# Tuning a nanobody against ferrous iron transport protein A

The target is ferrous iron transport protein A from Actinomycetes: MSVPPPTRGGGPALHGPAPAEPFPADFLRAAEPGTRVVARHRVPGGFTDALGYLRWCDGTMCEIETRRGPVTVPLANVVAAKRVPEPPPRRAR

The starting nanobody, numbered sequentially along its chain: EVQLLESGGGLVQPGGSLRLSCAASGRSLKYFSMAWFRQAPGKERELVSEIWVSGIAKYADSVKGRFTISRDNSKNTLYLQMNSLKPEDTAVYYCNAAQTTFGRKEEYWGQGTLVTVSS

Predicted starting complex, target first:
Amino acid sequence: MSVPPPTRGGGPALHGPAPAEPFPADFLRAAEPGTRVVARHRVPGGFTDALGYLRWCDGTMCEIETRRGPVTVPLANVVAAKRVPEPPPRRAR
Amino acid sequence: EVQLLESGGGLVQPGGSLRLSCAASGRSLKYFSMAWFRQAPGKERELVSEIWVSGIAKYADSVKGRFTISRDNSKNTLYLQMNSLKPEDTAVYYCNAAQTTFGRKEEYWGQGTLVTVSS
């Protein structure tokens, strides 16, 4: 199943060399809390990416700590996901 | 519509204990992060403790080892067990629940319950 393009906010994290997981919901269910992930998920009007650190997953829902705060994502809405490498240290300014 | 109602505040001697409760009504807060904040007279409101959906609890340094946050999803209720209370813990304590979905934040606050610790 191909990954639909983001409608908004799709960052480069899903464009990296590692392929997205073939079963993105199962990947998120099995990932350890604290794993850096990107999840493309269905939203009204299209798709968007949640990029950050997995807080928890209870088999139905997960929460990802993004730069803009935590976001709760239903696993049924996830169409692509993968582990993302830690960003390199950089000056934020 | 969600309503949060705190209870369990009161007057206590230094070294004493209190247990605060925050009962939620309107709907389940199972997927909300919940927290206790406090505001002492003349000071800004500060985070005391928060508990994530996973059960992970976080504490302000000033209360670590003395306070314990917990939640009971079957009763839709958040708790704060406060031990070894100090006069510096005197404040109005507020319950908070928050969740963000689809880029939309939902946040609710209670009315507060007064805790006074005095000798």
């Amino acid at each position: 199943m191909s990954v639909p393009p983001p409608t908004r906010g799709g960052g480069p994290a899903l464009h990296g060399p590692a392929p997205a997981e073939p079963f993105p919901a199962d990947f998120l269910r099995a990932a350890e809390p604290g794993t850096r992930v990107v999840a493309r998920h269905r939203v009204p009007g299209g798709f968007t990416d949640a990029l950050g650190y997995l807080r928890w997953c209870d088999g139905t829902m997960c929460e990802i700590e993004t730069r803009r705060g935590p976001v709760t994502v239903p696993l049924a809405n996830v169409v692509a996901a993968k582990r993302v490498p830690e960003p390199p240290p950089r000056r934020a300014r | 519509e969600v309503q949060l109602l705190e209870s369990g505040g009161g007057l206590v001697q230094p070294g004493g204990s209190l247990r605060l409760s925050c009962a939620a009504s309107g709907r389940s807060l199972k997927y909300f992060s919940m927290a206790w904040f406090r505001q002492a007279p003349g000071k800004e409101r500060e985070l005391v403790s928060e508990i994530w959906v996973s059960g992970i609890a976080k504490y302000a340094d000033s209360v670590k080892g003395r306070f314990t946050i917990s939640r009971d999803n079957s009763k839709n209720t958040l708790y704060l067990q406060m031990n070894s209370l100090k006069p510096e813990d005197t404040a109005v304590y507020y319950c908070n629940a928050a969740q963000t979905t689809f880029g939309r934040k939902e946040e609710y606050w209670g009315q507060g319950t007064l805790v006074t610790v005095s000798s």

All structures and outcomes here are computed predictions rather than measurements, and real binding may differ.

## 1. What does V53N do in CDR2?

V53N gives a predicted gain and is carried forward. Asparagine rests against the target's W56, as valine did, while the binder's S33 picks up a hydrogen bond to target R55. The benefit may therefore be indirect.

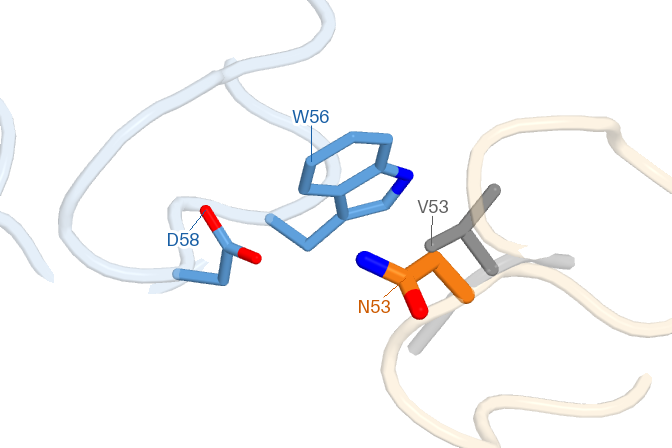
V53N beside target W56 and D58, with the old side chain in gray, the new one in orange and target residues in blue. Each close-up shows one of several predicted models, with close polar atoms joined by dashes; some don't hold up in repeat predictions, and the text doesn't count them.

## 2. Can lysine stand in for Y31?

Y31K brings a large predicted loss. In CDR1, tyrosine lies against the target's W56, D58 and M61 and hydrogen bonds to D58. With lysine, the binder cannot be placed reliably. A positive charge might seem a good match for aspartate, but it apparently cannot replace the broad ring and its hydroxyl.

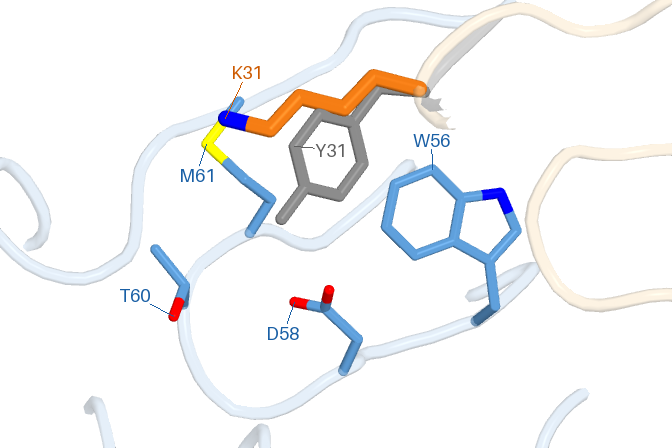
Y31K laid onto the earlier pose, near target W56, D58 and M61.

## 3. What if S33 becomes alanine?

Predicted affinity is far lower with S33A. The mutation removes the hydroxyl that bonds to target R55, and no dependable binding arrangement emerges. This small polar contact seems to matter, so serine stays.

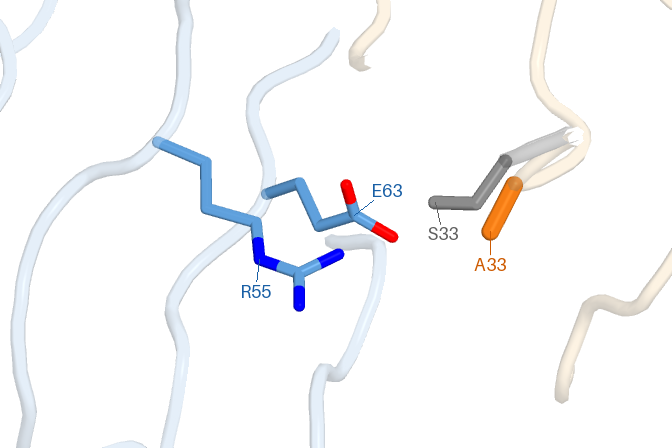
S33A laid onto the earlier pose, near target R55 and E63.

## 4. How does leucine compare with F102?

F102L raises predicted affinity and joins the design. This CDR3 residue trades contacts with the target's V43, P44 and T48 for contact with P74, and the binder's T101 gains a hydrogen bond to the backbone of target T72. The smaller hydrophobic side chain may let the loop settle better along that strand.

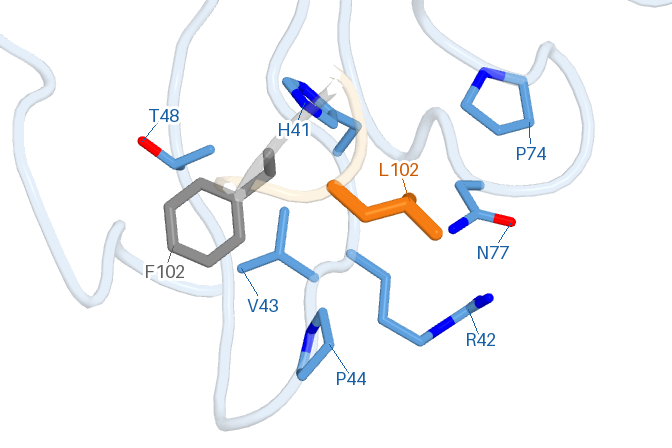
F102L among target V43, P44, T48 and P74.

## 5. What happens with isoleucine at 101?

T101I is a predicted gain and is kept. Threonine's hydrogen bond to the target's T72 backbone goes, but isoleucine still touches T72 and also reaches P74. Both side chains branch close to the backbone, so the swap probably preserves the loop's shape while offering the proline ring more nonpolar surface.

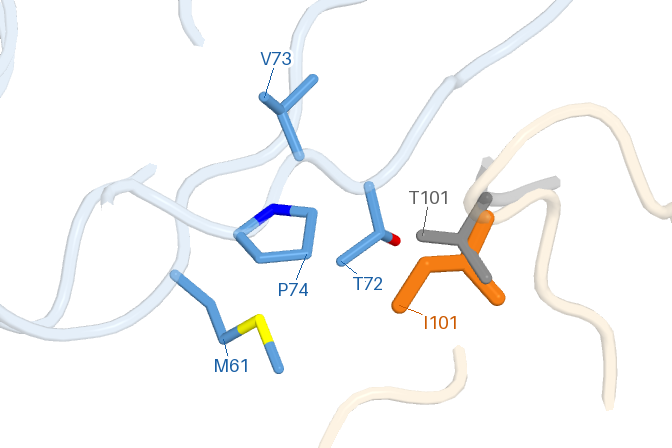
T101I beside target M61, T72 and P74.

## 6. How do W52F and S54R fare together?

W52F/S54R produces a large predicted loss, and neither mutation is kept. Phenylalanine retains tryptophan's contact with target R55 but misses W56. Arginine also gives up W56, bonding instead to the backbone of target C57. Meanwhile, the binder's K58 ends up near target R55, putting two positive charges together. This mutant alone cannot show which mutation is responsible.

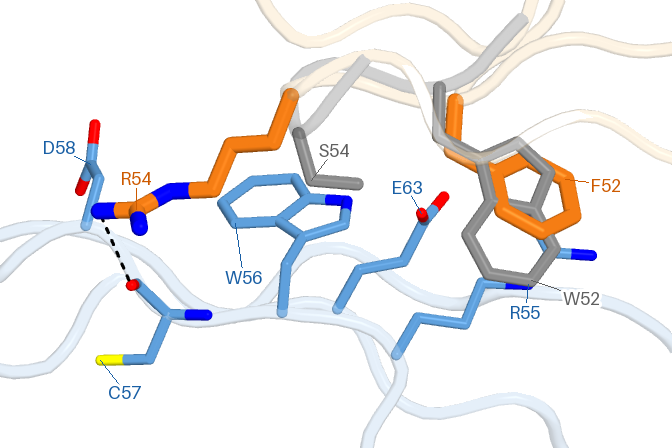
W52F/S54R with target R55, W56 and C57.

## 7. What about pairing S33T with S54K?

With S33T/S54K, predicted affinity is higher, and both mutations enter the best design so far. Threonine preserves the hydrogen bond to target R55. Lysine stays against target W56 and adds a bond to the C57 backbone, while the binder's K30 forms a salt bridge with target D58. Adding polar contacts while holding the old ones plausibly helps, though the credit belongs to the pair.

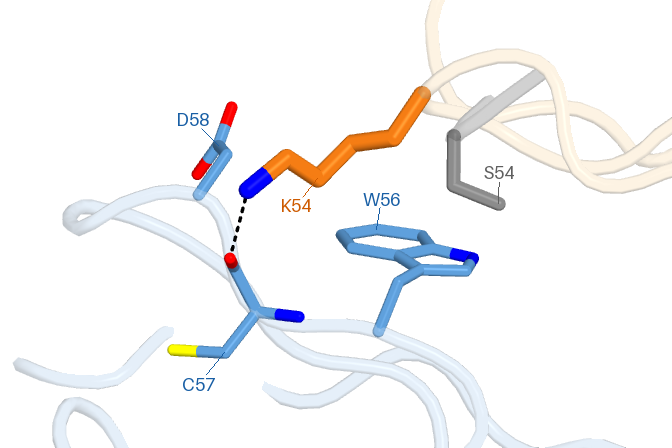
S54K beside target W56, C57 and D58.

## 8. What if position 102 returns to phenylalanine?

L102F lowers predicted affinity, so leucine remains. By now leucine touches the target's V43 and P74, whereas the ring meets P44 and P74. Leucine has come out ahead in two backgrounds, which suggests that its shape suits this nonpolar patch better.

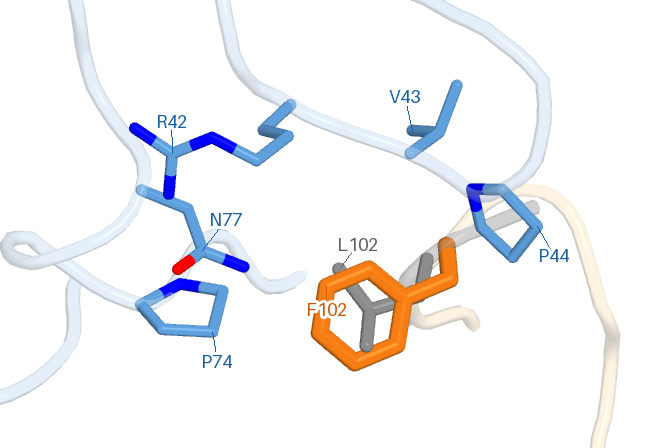
L102F among target V43, P44 and P74.

## 9. Can tyrosine take over from W52?

The result of W52Y is a predicted loss. Tyrosine keeps the contacts with target R55 and W56 and even adds a hydrogen bond to R55, while the binder's K54 now touches target D58. These contacts do not explain the decline, although tryptophan's larger ring may cover the site better.

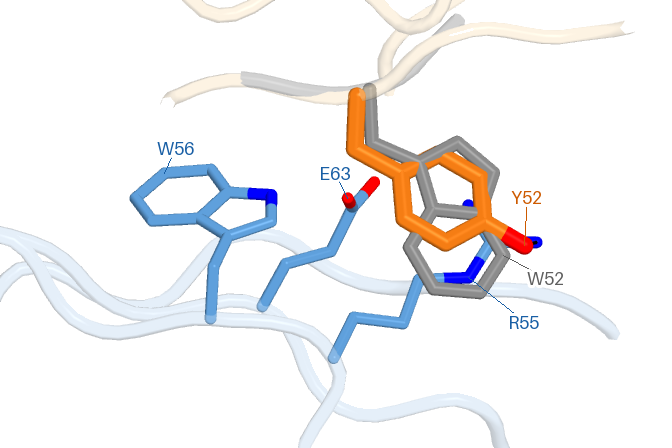
W52Y with target R55, W56 and E63.

## 10. What does arginine do at 103?

G103R leaves predicted affinity about the same, and glycine is retained. Glycine only grazes the target's V43, and arginine makes fuller contact with it. The new charge finds no salt bridge, however, and the extra contact seems to add little.

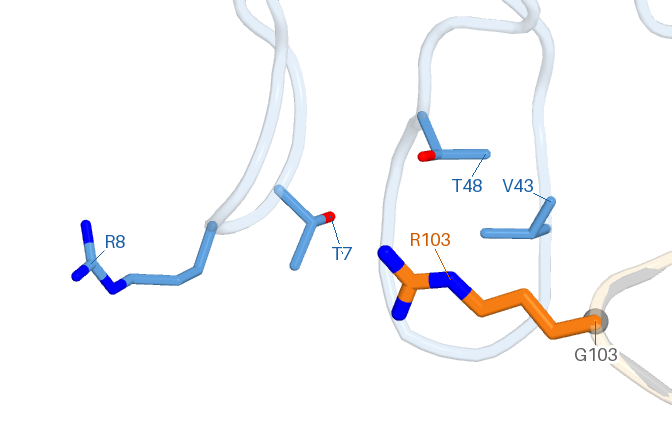
G103R near target T7, R8, V43 and T48.

## 11. How does the design respond to K30D and I101F?

Predicted affinity falls steeply with K30D/I101F, and the binder's placement becomes uncertain. In the best design so far, K30 pairs with target D58, and I101 nestles among target M61, T72 and P74. Aspartate could repel D58, and phenylalanine could be too bulky for its site, but the two effects cannot be separated here.

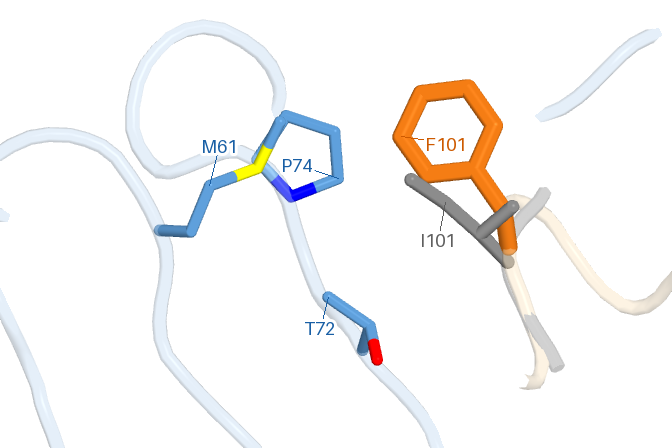
I101F laid onto the earlier pose, near target M61, T72 and P74.

## 12. Does an aromatic ring suit position 53?

N53F makes no appreciable difference to predicted affinity, so asparagine stays. Phenylalanine maintains contact with target W56 and extends to D58, but the binder's K30 loses its salt bridge to that aspartate. The two changes may cancel out.

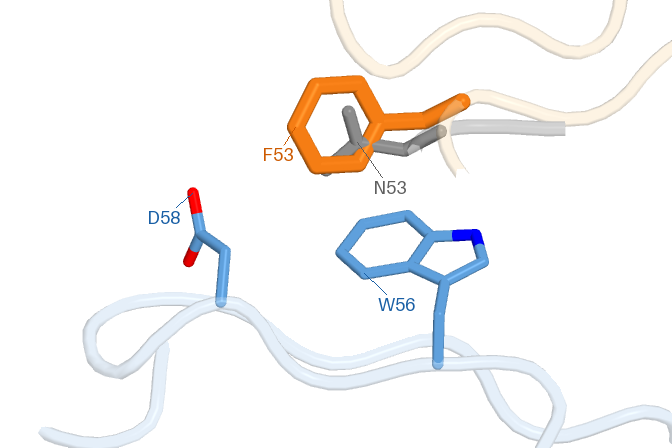
N53F beside target W56 and D58.

## 13. What if I101 becomes glutamine?

I101Q comes out as a predicted loss. Isoleucine touches the target's M61, T72 and P74, while glutamine holds on to P74 alone. New hydrogen bonds to target T72, from the binder's Q99 and T100 backbone, do not appear to compensate. As with threonine, a polar side chain seems less suited to this spot.

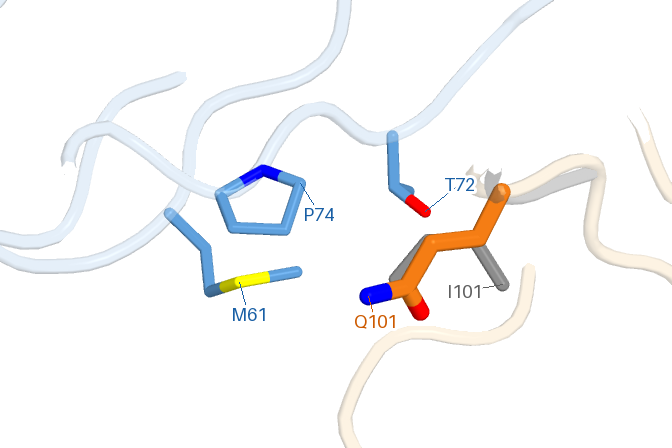
I101Q with target M61, T72 and P74.

## 14. What does W52F do alone?

On its own, W52F causes a large predicted loss. The smaller ring still meets target R55 but loses W56, and the salt bridge between the binder's E50 and target R55 disappears. This mutation could thus account for the earlier W52F/S54R result. Tyrosine, which keeps the W56 contact, costs less, suggesting that spanning both target residues matters.

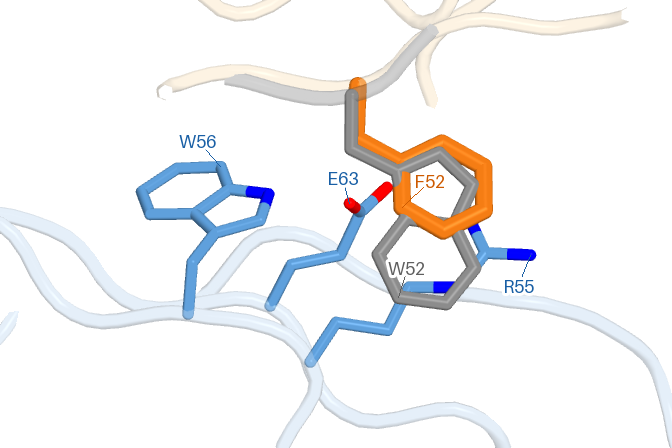
W52F near target R55, W56 and E63.

## 15. How does histidine behave at 33?

T33H sharply reduces predicted affinity. Histidine lies against target P70 instead of bonding to R55, and the binder's E50 loses its bridge to R55 too. Binder W52 gains contact with target E63, and binder K58 pairs with target E65, but neither seems to make up for the disruption around R55.

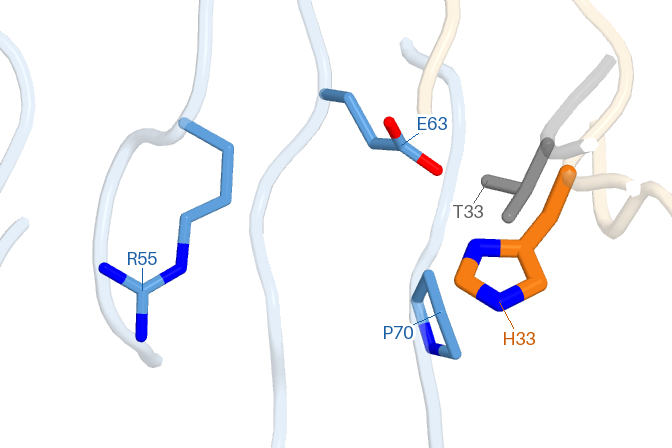
T33H among target R55, E63 and P70.

## 16. What comes of combining K30S and Y31N?

Predicted affinity is lower for K30S/Y31N, and the pair is set aside. Serine gives up the salt bridge to target D58 and finds no lasting partner. Asparagine touches target W56 but lacks tyrosine's contacts with D58 and M61. Elsewhere, binder K54 meets target D58, and binder Q99 leaves target T72. Thinner coverage around D58 is a likely cause, and either mutation could contribute.

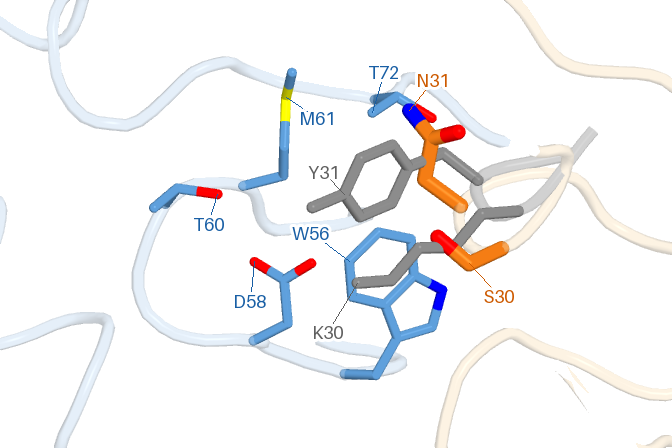
K30S/Y31N near target W56, D58 and M61.

## 17. Can alanine replace T33 in this background?

T33A registers a predicted loss. Alanine cannot make threonine's hydrogen bond and only brushes the target's R55 and E63. The penalty is milder than for S33A, perhaps because the contacts acquired since then help hold the binder in place.

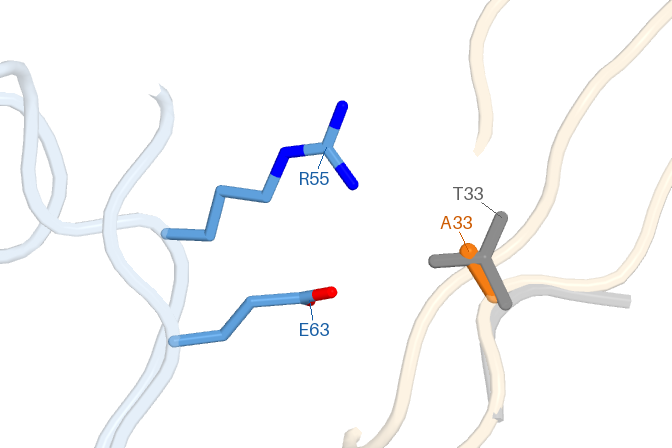
T33A beside target R55 and E63.

## 18. What happens when E50 becomes glutamine?

E50Q leads to a large predicted loss. Glutamate forms a salt bridge with target R55, whereas glutamine, similar in size but neutral, makes no consistent contact. The binder's T33 switches from target R55 to E63 and P70, and its W52 also meets E63. Farther away, binder K30 and Q99 lose target D58 and T72, respectively. The charge pair appears to help position the whole interface.

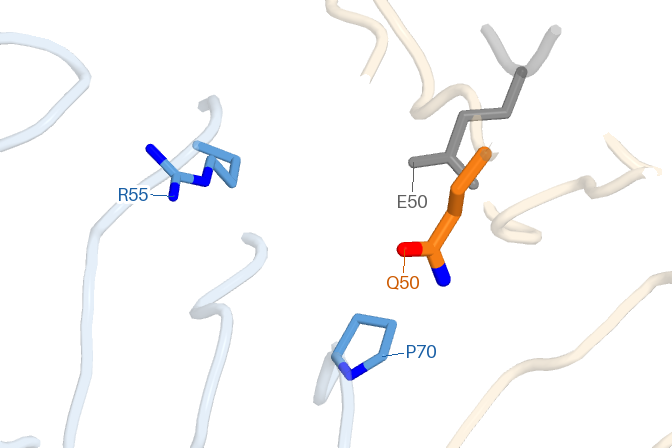
E50Q with target R55 and P70.

## 19. How does leucine compare with Q99?

Predicted affinity is essentially unchanged by Q99L, and glutamine is kept. Both side chains lean on the target's T72, which suggests that this contact does not depend on the amide group.

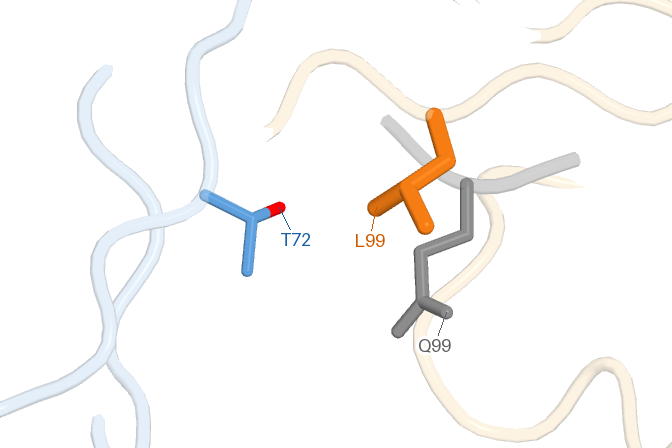
Q99L beside target T72.

## What does this target want from a binder?

The best design overall carries S33T/V53N/S54K/T101I/F102L, a large predicted gain over the start: EVQLLESGGGLVQPGGSLRLSCAASGRSLKYFTMAWFRQAPGKERELVSEIWNKGIAKYADSVKGRFTISRDNSKNTLYLQMNSLKPEDTAVYYCNAAQTILGRKEEYWGQGTLVTVSS

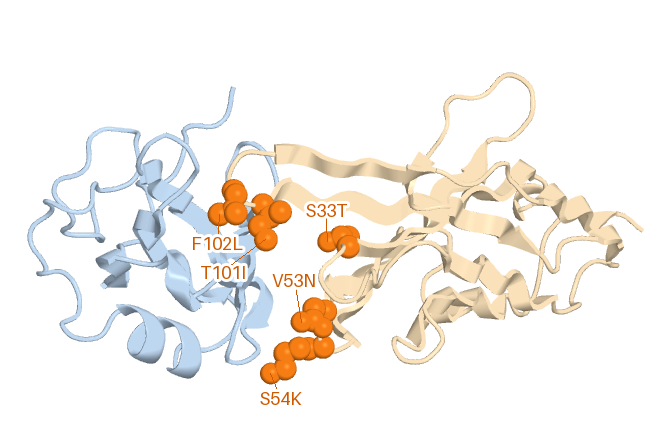
The final complex, with the target in pale blue, the binder in pale orange and side chains that differ from the start as orange spheres.

The predictions favor a binder that surrounds the target's R55 and W56. That means a negative charge at binder position 50, a small hydroxyl-bearing side chain at 33, and tryptophan at 52 to span both target residues. Nearby, they favor tyrosine at 31, covering target W56, D58 and M61. Lysines at 30 and 54 add polar contacts to target D58 and the C57 backbone, though neither position is mutated alone.

In CDR3, the binder's T100 makes a backbone hydrogen bond with target T72, and branched hydrophobic residues do best beside it: isoleucine at 101 against target M61, T72 and P74, and leucine at 102 against V43 and P74. Binder positions 99 and 103 look more tolerant, and 53 accepts asparagine or phenylalanine about equally.

The predictions argue against neutralizing the binder's E50, shrinking W52, replacing Y31 with lysine, or putting alanine or histidine at 33. They also disfavor threonine or glutamine at 101 and phenylalanine at 102. New hydrogen bonds or salt bridges elsewhere are not expected to repay the loss of those to the target's R55.